Interface mutations in a minibinder against gluconokinase

The target was gluconokinase from Gammaproteobacteria.

Target sequence: MAGQCIILMGVSGTGKTTVGQALAQALGAKFIDGDDLHPRQNIVKMAASQPLDDDDRRPWLERIADVIFSLEQKNESGVLVCSALKKRYRDRLREGSDNLRFLWLTGDYECILQRMQQRKGHFMPEALLRSQFAALETPDASERDIIAVDIAPDVATIVAQSITLLDPHPLQGVPA

Starting minibinder sequence: SKTRERMRLALEAYRILRREGVHEYDYSMEEALIIGTIMPDEEVLRFLESVNPSVGGKPEFKEVVEEFKRLIQ

Predicted starting complex, target first:
């Protein structure tokens, strides 16, 4: 298949980075942290303790879409972590390739909160999670390039399920 | 303002954690600002004091925690 970028999306606390790194390794794909693609002006603004708005996000999403396009043109696979919480953001990323796929790490609020609070040496605040869920525009049936994967299992299981759901041609099937 | 100083300290903690590579799990620079903006003082302090001891024990990180304590007094 031509180089395909898989966007790993979802709210904070779902394990996007951990799952994304493991998935990229299993697929032999590049791992890309979408936060590394912020233009300099966004980094300067955040470093000055100023929140970003959607006008700031527009050039950032453009750079992510350009990376998606580059992977396709080079025939390389990538797993790119980006929360992509609003449909407008997902639509902008789609401009990078007609062959884009999203993996949406799903879980209900209480499940994610419990996981965040049980991690050794790490407590993520409930207020951050509420903010993430408030921003999330839940994908609907019109977004057919999105695969939902529940975070309830361990990382290895999530990765195995993701690979199965991404593969249109099972290895064990009858040859064409 | 107090909120801006909280954001600055939360961002500084984030930068130290990212440099050390041992604890940057699933939050971004933007989310570090959110922590400084909307979390209660005691919840931020609990978060800062809960980081991995290999980072939390460093003098630079201890100074962030002490500045935060002074800020919320």

All structures were computed, and every effect on binding reflects how a prediction rated the interface rather than a measurement.

Design 1. Ser54→Glu was made in helix 3 of the starting binder, which served as the first baseline. Ser54 had no stable contact with the target. The design scored about level with the baseline and was not kept. Glu54 also made no lasting contact, which probably explains the lack of effect.

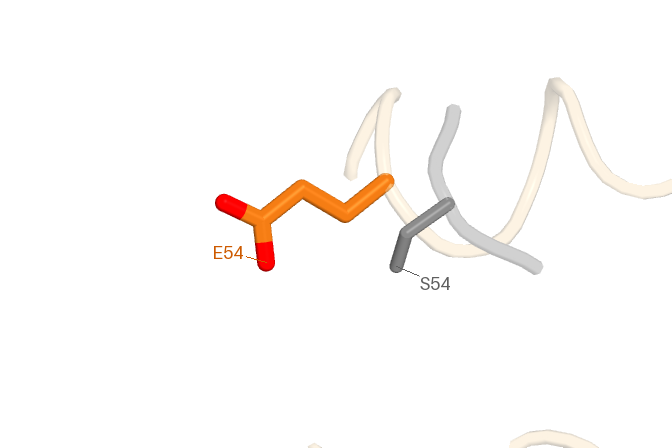
Ser54→Glu, with the old side chain gray and the new one orange; target residues, blue in close-ups, are too distant to be drawn here. The close-ups each come from a single predicted structure, whose polar contacts are dashed; the text goes by what most predictions agree on, which may be fewer bonds.

Design 2. Tyr27→Gln/Leu33→Asn/Arg46→Phe changed a loop residue lying against target Met124, a helix 2 residue against target Met46 and Ser49, and a helix 3 residue against target Phe123. The calculation strongly disfavored the combination. The binder could not be placed reliably, so its new contacts were unknown. Putting polar amides at two packing positions may have contributed.

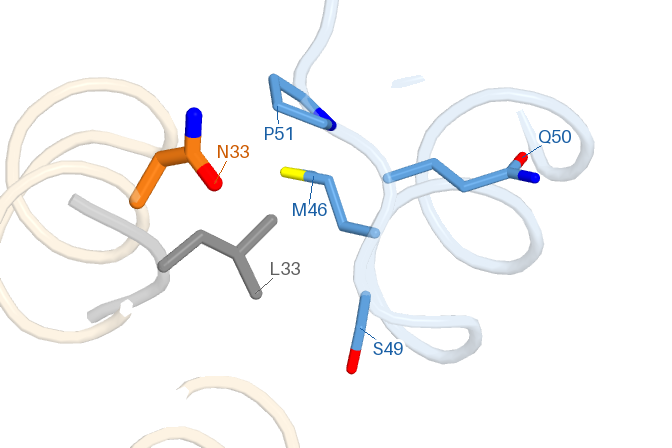
Leu33→Asn, overlaid on the baseline pose, with target Met46, Ser49, Gln50 and Pro51.

Design 3. Glu30→His/Leu33→Arg/Ile35→Ala lay entirely in helix 2. Binder Glu30 had formed a salt bridge with target Arg57 and, like Leu33, rested on target Met46, while Ile35 grazed target Met124 and Pro125. The result was a large predicted loss, with no dependable binding geometry. Removing an acid and adding a base near the target's arginine was a plausible cause, although neither change was tested alone.

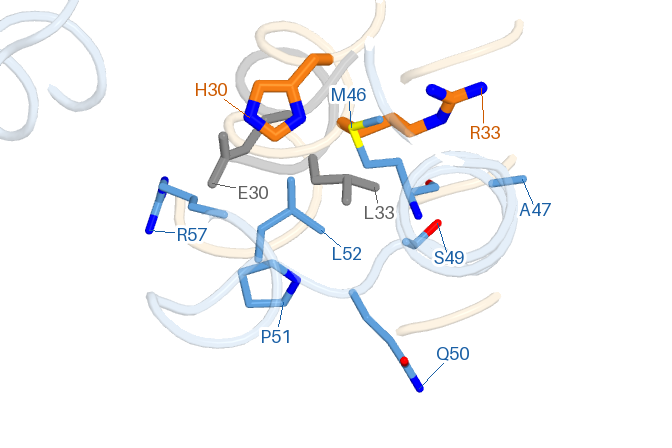
Leu33→Arg and Glu30→His, with target residues including Met46, Ser49, Leu52 and Arg57.

Design 4. Tyr25→Gln replaced an aromatic residue in the binder loop that leaned on target His122. The calculation was essentially indifferent, and the baseline stood. Gln25 held no persistent contact, suggesting that the ring's contact with His122 contributed little in this background.

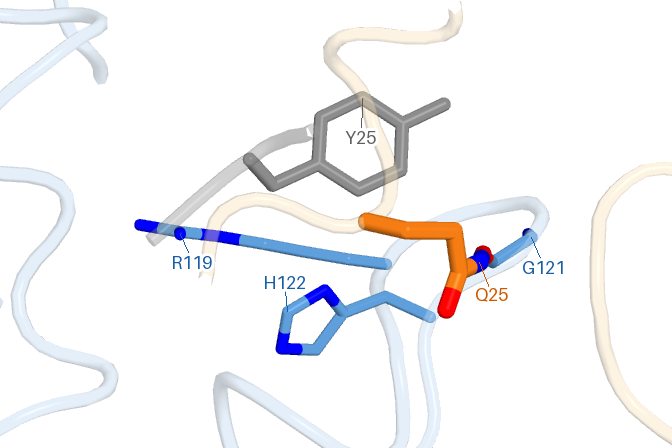
Tyr25→Gln, with target Arg119, Gly121 and His122.

Design 5. Met7→Leu/Glu43→Asp/Phe47→Tyr combined conservative mutations in helices 1 and 3. Met7 had touched target Ser49, Glu43 had touched target Pro125, and Phe47 had just reached target Phe123 and Met124. The design scored below the baseline. Its placement was uncertain, leaving no contacts from which to explain the loss.

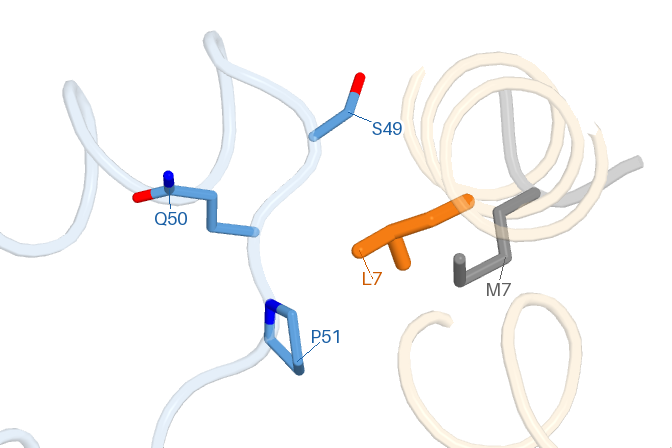
Met7→Leu, with target Ser49, Gln50 and Pro51.

Design 6. Leu11→Ile/Met29→Leu/Ile34→Leu exchanged hydrophobic side chains in helices 1 and 2. Leu11 had sat against target Ala47, Met29 against target Met46 and Ala47, and Ile34 against target Leu128. The modelled interface deteriorated, and no trustworthy pose emerged. Because all three positions stayed nonpolar, side-chain shape probably mattered at one or more of them.

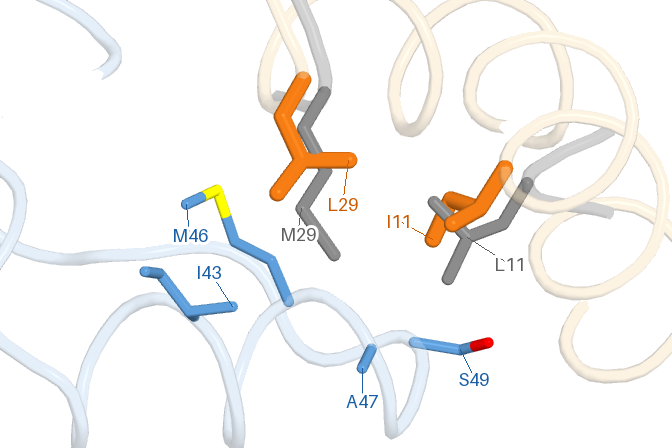
Met29→Leu and Leu11→Ile, with target Ile43, Met46, Ala47 and Ser49.

Design 7. Arg8→Thr/Glu43→Tyr/Phe47→Val altered a helix 1 residue that had a backbone hydrogen bond with target Ser49, along with two helix 3 residues facing target Phe123 to Pro125. The design scored far below the baseline and lacked a well-defined pose. Adding bulk at position 43 while removing it at 47 may have spoiled the fit to that target loop, but the Arg8 mutation could also have been responsible.

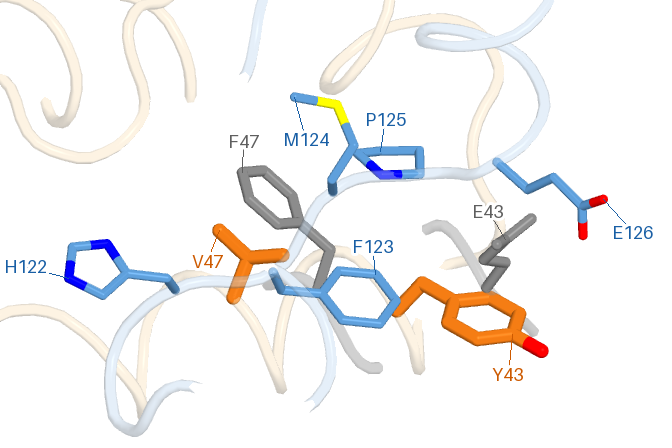
Glu43→Tyr and Phe47→Val, with target residues His122 through Glu126.

Design 8. Glu30→Leu/Leu33→Ser/Glu43→Phe replaced the helix 2 partners of target Arg57, Met46 and Ser49, and the helix 3 partner of target Pro125. A large loss was predicted, and the binder's position was unresolved. As in design 3, the salt-bridging acid and the neighboring leucine were removed together, so the outcome was consistent with a need for at least one of them.

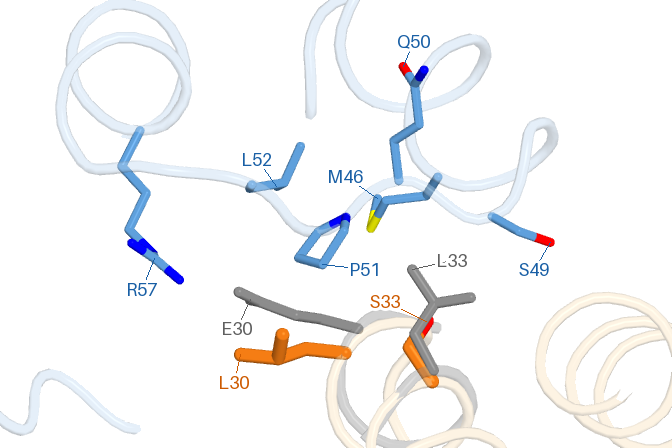
Glu30→Leu and Leu33→Ser, overlaid on the baseline pose, with target residues including Met46, Ser49 and Arg57.

Design 9. Tyr27→Leu/Pro53→Arg/Ser54→Glu changed the loop tyrosine resting on target Met124 and two helix 3 residues without stable target contacts. The calculation strongly favored this design, which became the baseline. Arg53 hydrogen-bonded to the backbone of target Gly121, Leu27 lightly touched target Leu128, and Glu54 brushed target Lys120 and His122. In binder helix 1, Tyr14 gained a hydrogen bond to target Asp35, and Arg18 gained salt bridges to target Asp35 and Asp36. These distant gains suggested that the whole binder was seated better, perhaps through a smaller residue at 27 or the removal of a helix-straining proline. Ser54→Glu had been neutral alone, so at least one of the other mutations was probably needed.

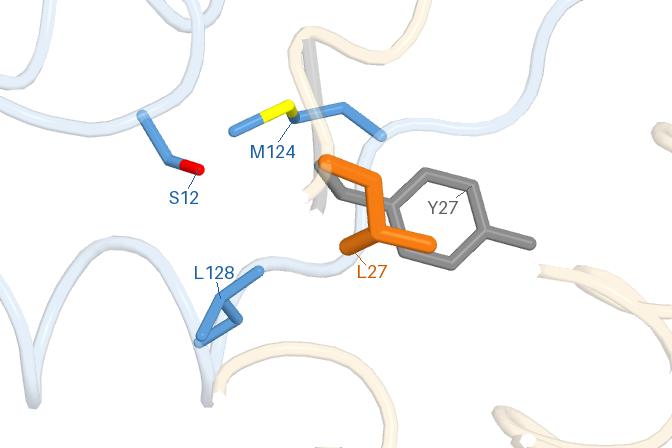
Tyr27→Leu, with target Ser12, Met124 and Leu128.

Design 10. Tyr25→Thr shortened the loop residue lying against target His122 in the new baseline. The mutation was disfavored by the calculation. Thr25 still touched His122 and formed a main-chain hydrogen bond with target Gly13. However, binder Asp26 lost its backbone hydrogen bond with target Ser12, and binder Glu43 lost contact with target Phe123 and Glu126. Since glutamine had been tolerated in the earlier background, the β-branched threonine may have shifted the loop, or the ring may have mattered more in this one.

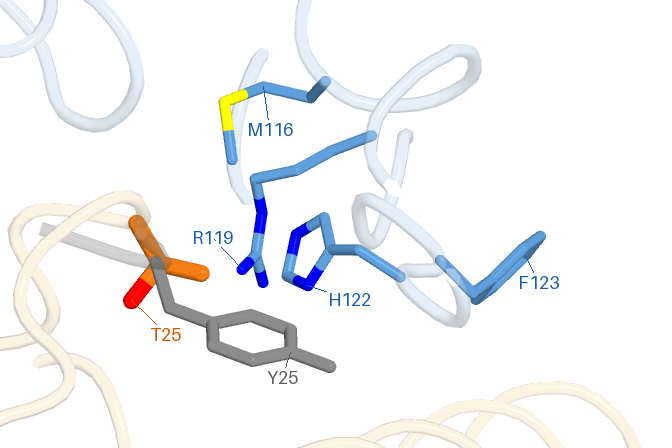
Tyr25→Thr, with target Met116, Arg119, His122 and Phe123.

Design 11. Asp26→Asn/Glu31→Asp/Glu43→Asp modified three binder acids. In the loop, Asp26 had hydrogen-bonded to the target backbone from Gly15 to Thr17 and paired with target Lys16. Glu31 in helix 2 had contacted target Leu128 and Gln132, and Glu43 in helix 3 had touched target Phe123. The modelled interface deteriorated sharply. Asn26 still met Gly15 and Thr17 but lacked the backbone bonds and salt bridge. Asp31 touched Leu128 and bonded to target Ser12 and Gln132, and Asp43 stayed on Phe123. Binder Arg18 and Met29 both lost their bonds to target Asp35, suggesting that the mutations together had shifted the binder.

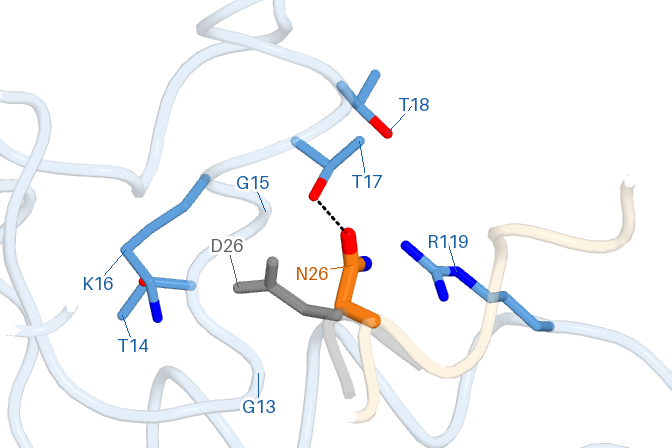
Asp26→Asn, with target Gly13 through Thr18 and Arg119.

Design 12. Ser28→Tyr/Glu31→Gln/Arg53→Thr affected a loop serine that grazed target Asp35, the helix 2 acid bonded to target Gln132, and the helix 3 arginine bonded to target Gly121. The predicted loss was large. Tyr28 made new contacts with target Lys16, Thr17, Asp35 and Val81, whereas Gln31 retained only target Leu128 and Thr53 had no steady partner. The lost hydrogen bonds, or crowding by the tyrosine, may have outweighed the added packing.

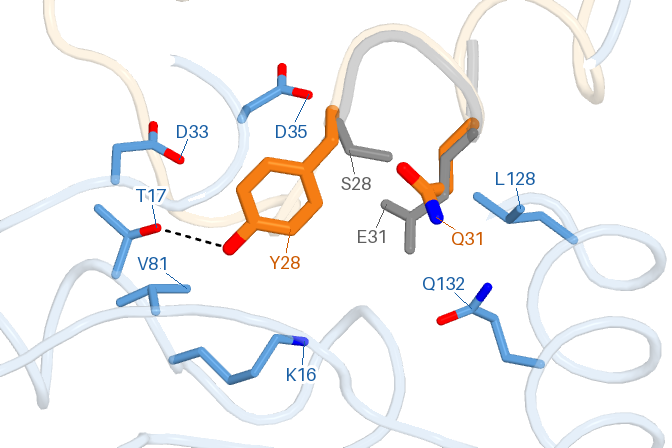
Glu31→Gln and Ser28→Tyr, with target residues including Lys16, Asp35, Val81, Leu128 and Gln132.

Design 13. Met39→Ala trimmed a residue in the loop between helices 2 and 3 that had rested on target Pro125. The design scored above the baseline and replaced it. Ala39 only skimmed target Pro125 and Ala127, but binder Tyr25 and Leu27 now packed against target Met124, and binder Glu43 against Pro125. Binder Glu31 gave up its hydrogen bond to target Gln132. The smaller side chain probably allowed the target loop to settle closer to the binder.

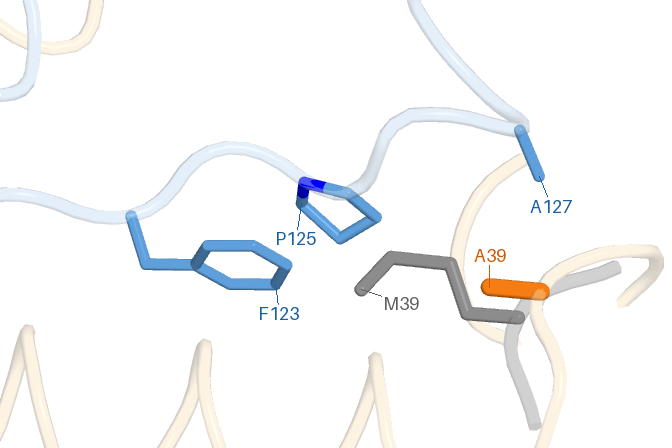
Met39→Ala, with target Phe123, Pro125 and Ala127.

Design 14. Phe47→Leu removed a helix 3 ring that lay against target Phe123 and Pro125. No appreciable change was predicted, and Phe47 was retained. Leu47 kept the Pro125 contact, while binder Leu27 lost target Met124 and binder Arg53 lost its bond to target Gly121. A medium-sized hydrophobic residue apparently sufficed, although the contacts did not explain why those losses cost so little.

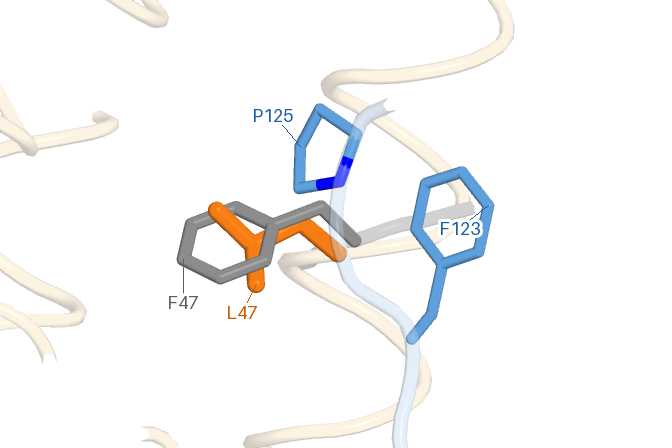
Phe47→Leu, with target Phe123 and Pro125.

Design 15. Asp26→Ser/Ile34→Leu/Glu54→Gln changed the loop acid bound to the target's Ser12 to Thr17 segment, the helix 2 residue on target Leu128, and the helix 3 acid now engaging target Lys120 and His122. The design scored on a par with the baseline and was not adopted. Ser26 kept hydrogen bonds to the backbone of target Lys16 and Thr17, Leu34 stayed on Leu128, and Gln54 still bonded to His122. Binder Glu30 also gained packing against target Met46. The salt bridges to both target lysines disappeared, suggesting that hydrogen bonding mattered more than charge at positions 26 and 54.

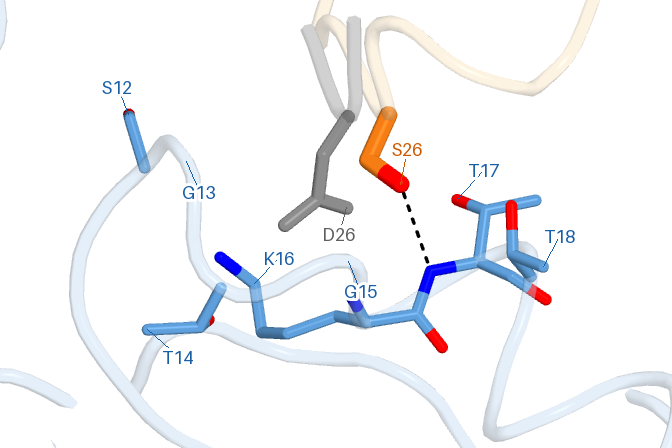
Asp26→Ser, with target residues Ser12 through Thr18.

Design 16. Arg15→Asp/Ile38→Lys/Glu43→Asp placed one mutation in each helix. Arg15 had grazed target Ala47, and Ile38 had touched target Ala127. Glu43 had packed against target Phe123 and Pro125 and bonded to the backbone of target Glu126 and Ala127, close to the like charge of Glu126. The computed outcome was neutral, leaving the baseline in place. Asp15 had no stable partner, Lys38 reached target Ser131, and Asp43 kept only the packing. Binder Arg18 lost its salt bridge to target Asp35. Reduced repulsion and new contacts from binder Arg4 to target Ser49 and from binder Glu30 to target Met46 may have compensated.

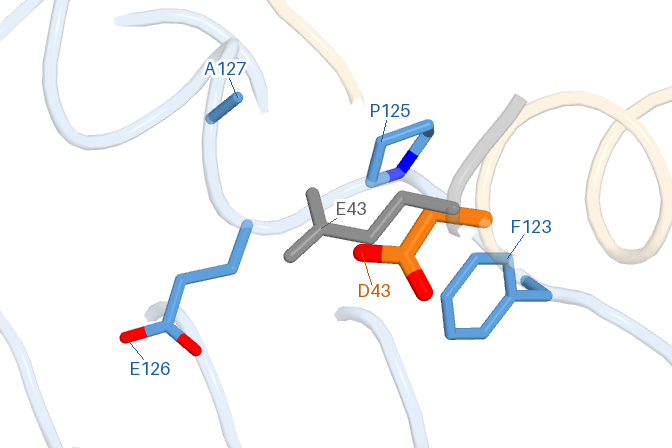
Glu43→Asp, with target Phe123, Pro125, Glu126 and Ala127.

Design 17. His23→Lys replaced a loop residue that touched target Thr17 and hydrogen-bonded to target Gln21. The calculation rated it about equal to the baseline, and it was not carried forward. Lys23 made only glancing contact with both residues, so these interactions were probably dispensable.

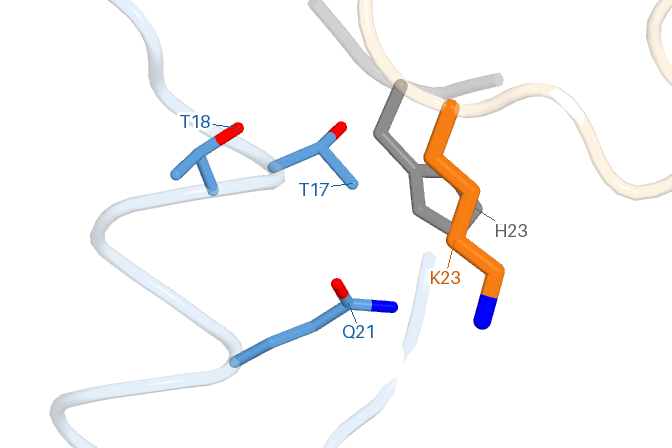
His23→Lys, with target Thr17, Thr18 and Gln21.

The best design overall was design 13, which carried Tyr27→Leu/Met39→Ala/Pro53→Arg/Ser54→Glu. It scored far above the starting binder, and its interface was predicted with confidence.

Final sequence: SKTRERMRLALEAYRILRREGVHEYDLSMEEALIIGTIAPDEEVLRFLESVNREVGGKPEFKEVVEEFKRLIQ

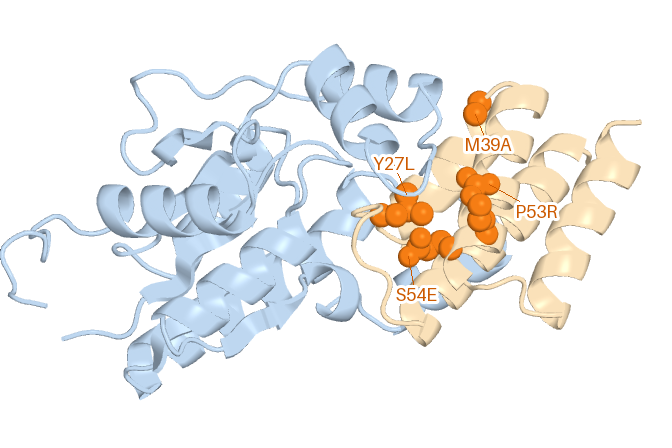
The final complex, with the target pale blue, the binder pale orange and the side chains that differ from the start as orange spheres.

The predictions favored a binder that fitted closely along target Gly121 to Leu128. In the best design, binder Tyr25, Leu27, Ile34, Ile35 and Phe47 supplied hydrophobic packing there, with leucine tolerated at 34 and 47. The small alanine at 39 was the only predicted gain traced to a single mutation. Leu27 and the long hydrogen-bond donor Arg53 were favored as part of a set with Glu54.

Elsewhere, the favored design placed a short hydrogen-bond acceptor at position 26 against the backbone of target Lys16 and Thr17, with serine tolerated in place of aspartate. It matched binder Arg18 to target Asp33, Asp35 and Asp36, and binder Glu30 to target Arg57. Binder Glu31 bonded to target Ser12, while nonpolar Leu11, Met29 and Leu33 covered the patch around target Met46 and Ala47.

The predictions disfavored threonine at binder position 25 and every combination that made Leu33 polar, replaced Glu30 or Glu31, or put an aromatic residue at 28 or 43. Even conservative sets that changed Met7, or Leu11 and Met29, scored lower. Apart from Thr25, these cautions rested on grouped mutations and did not establish the cost of any one change.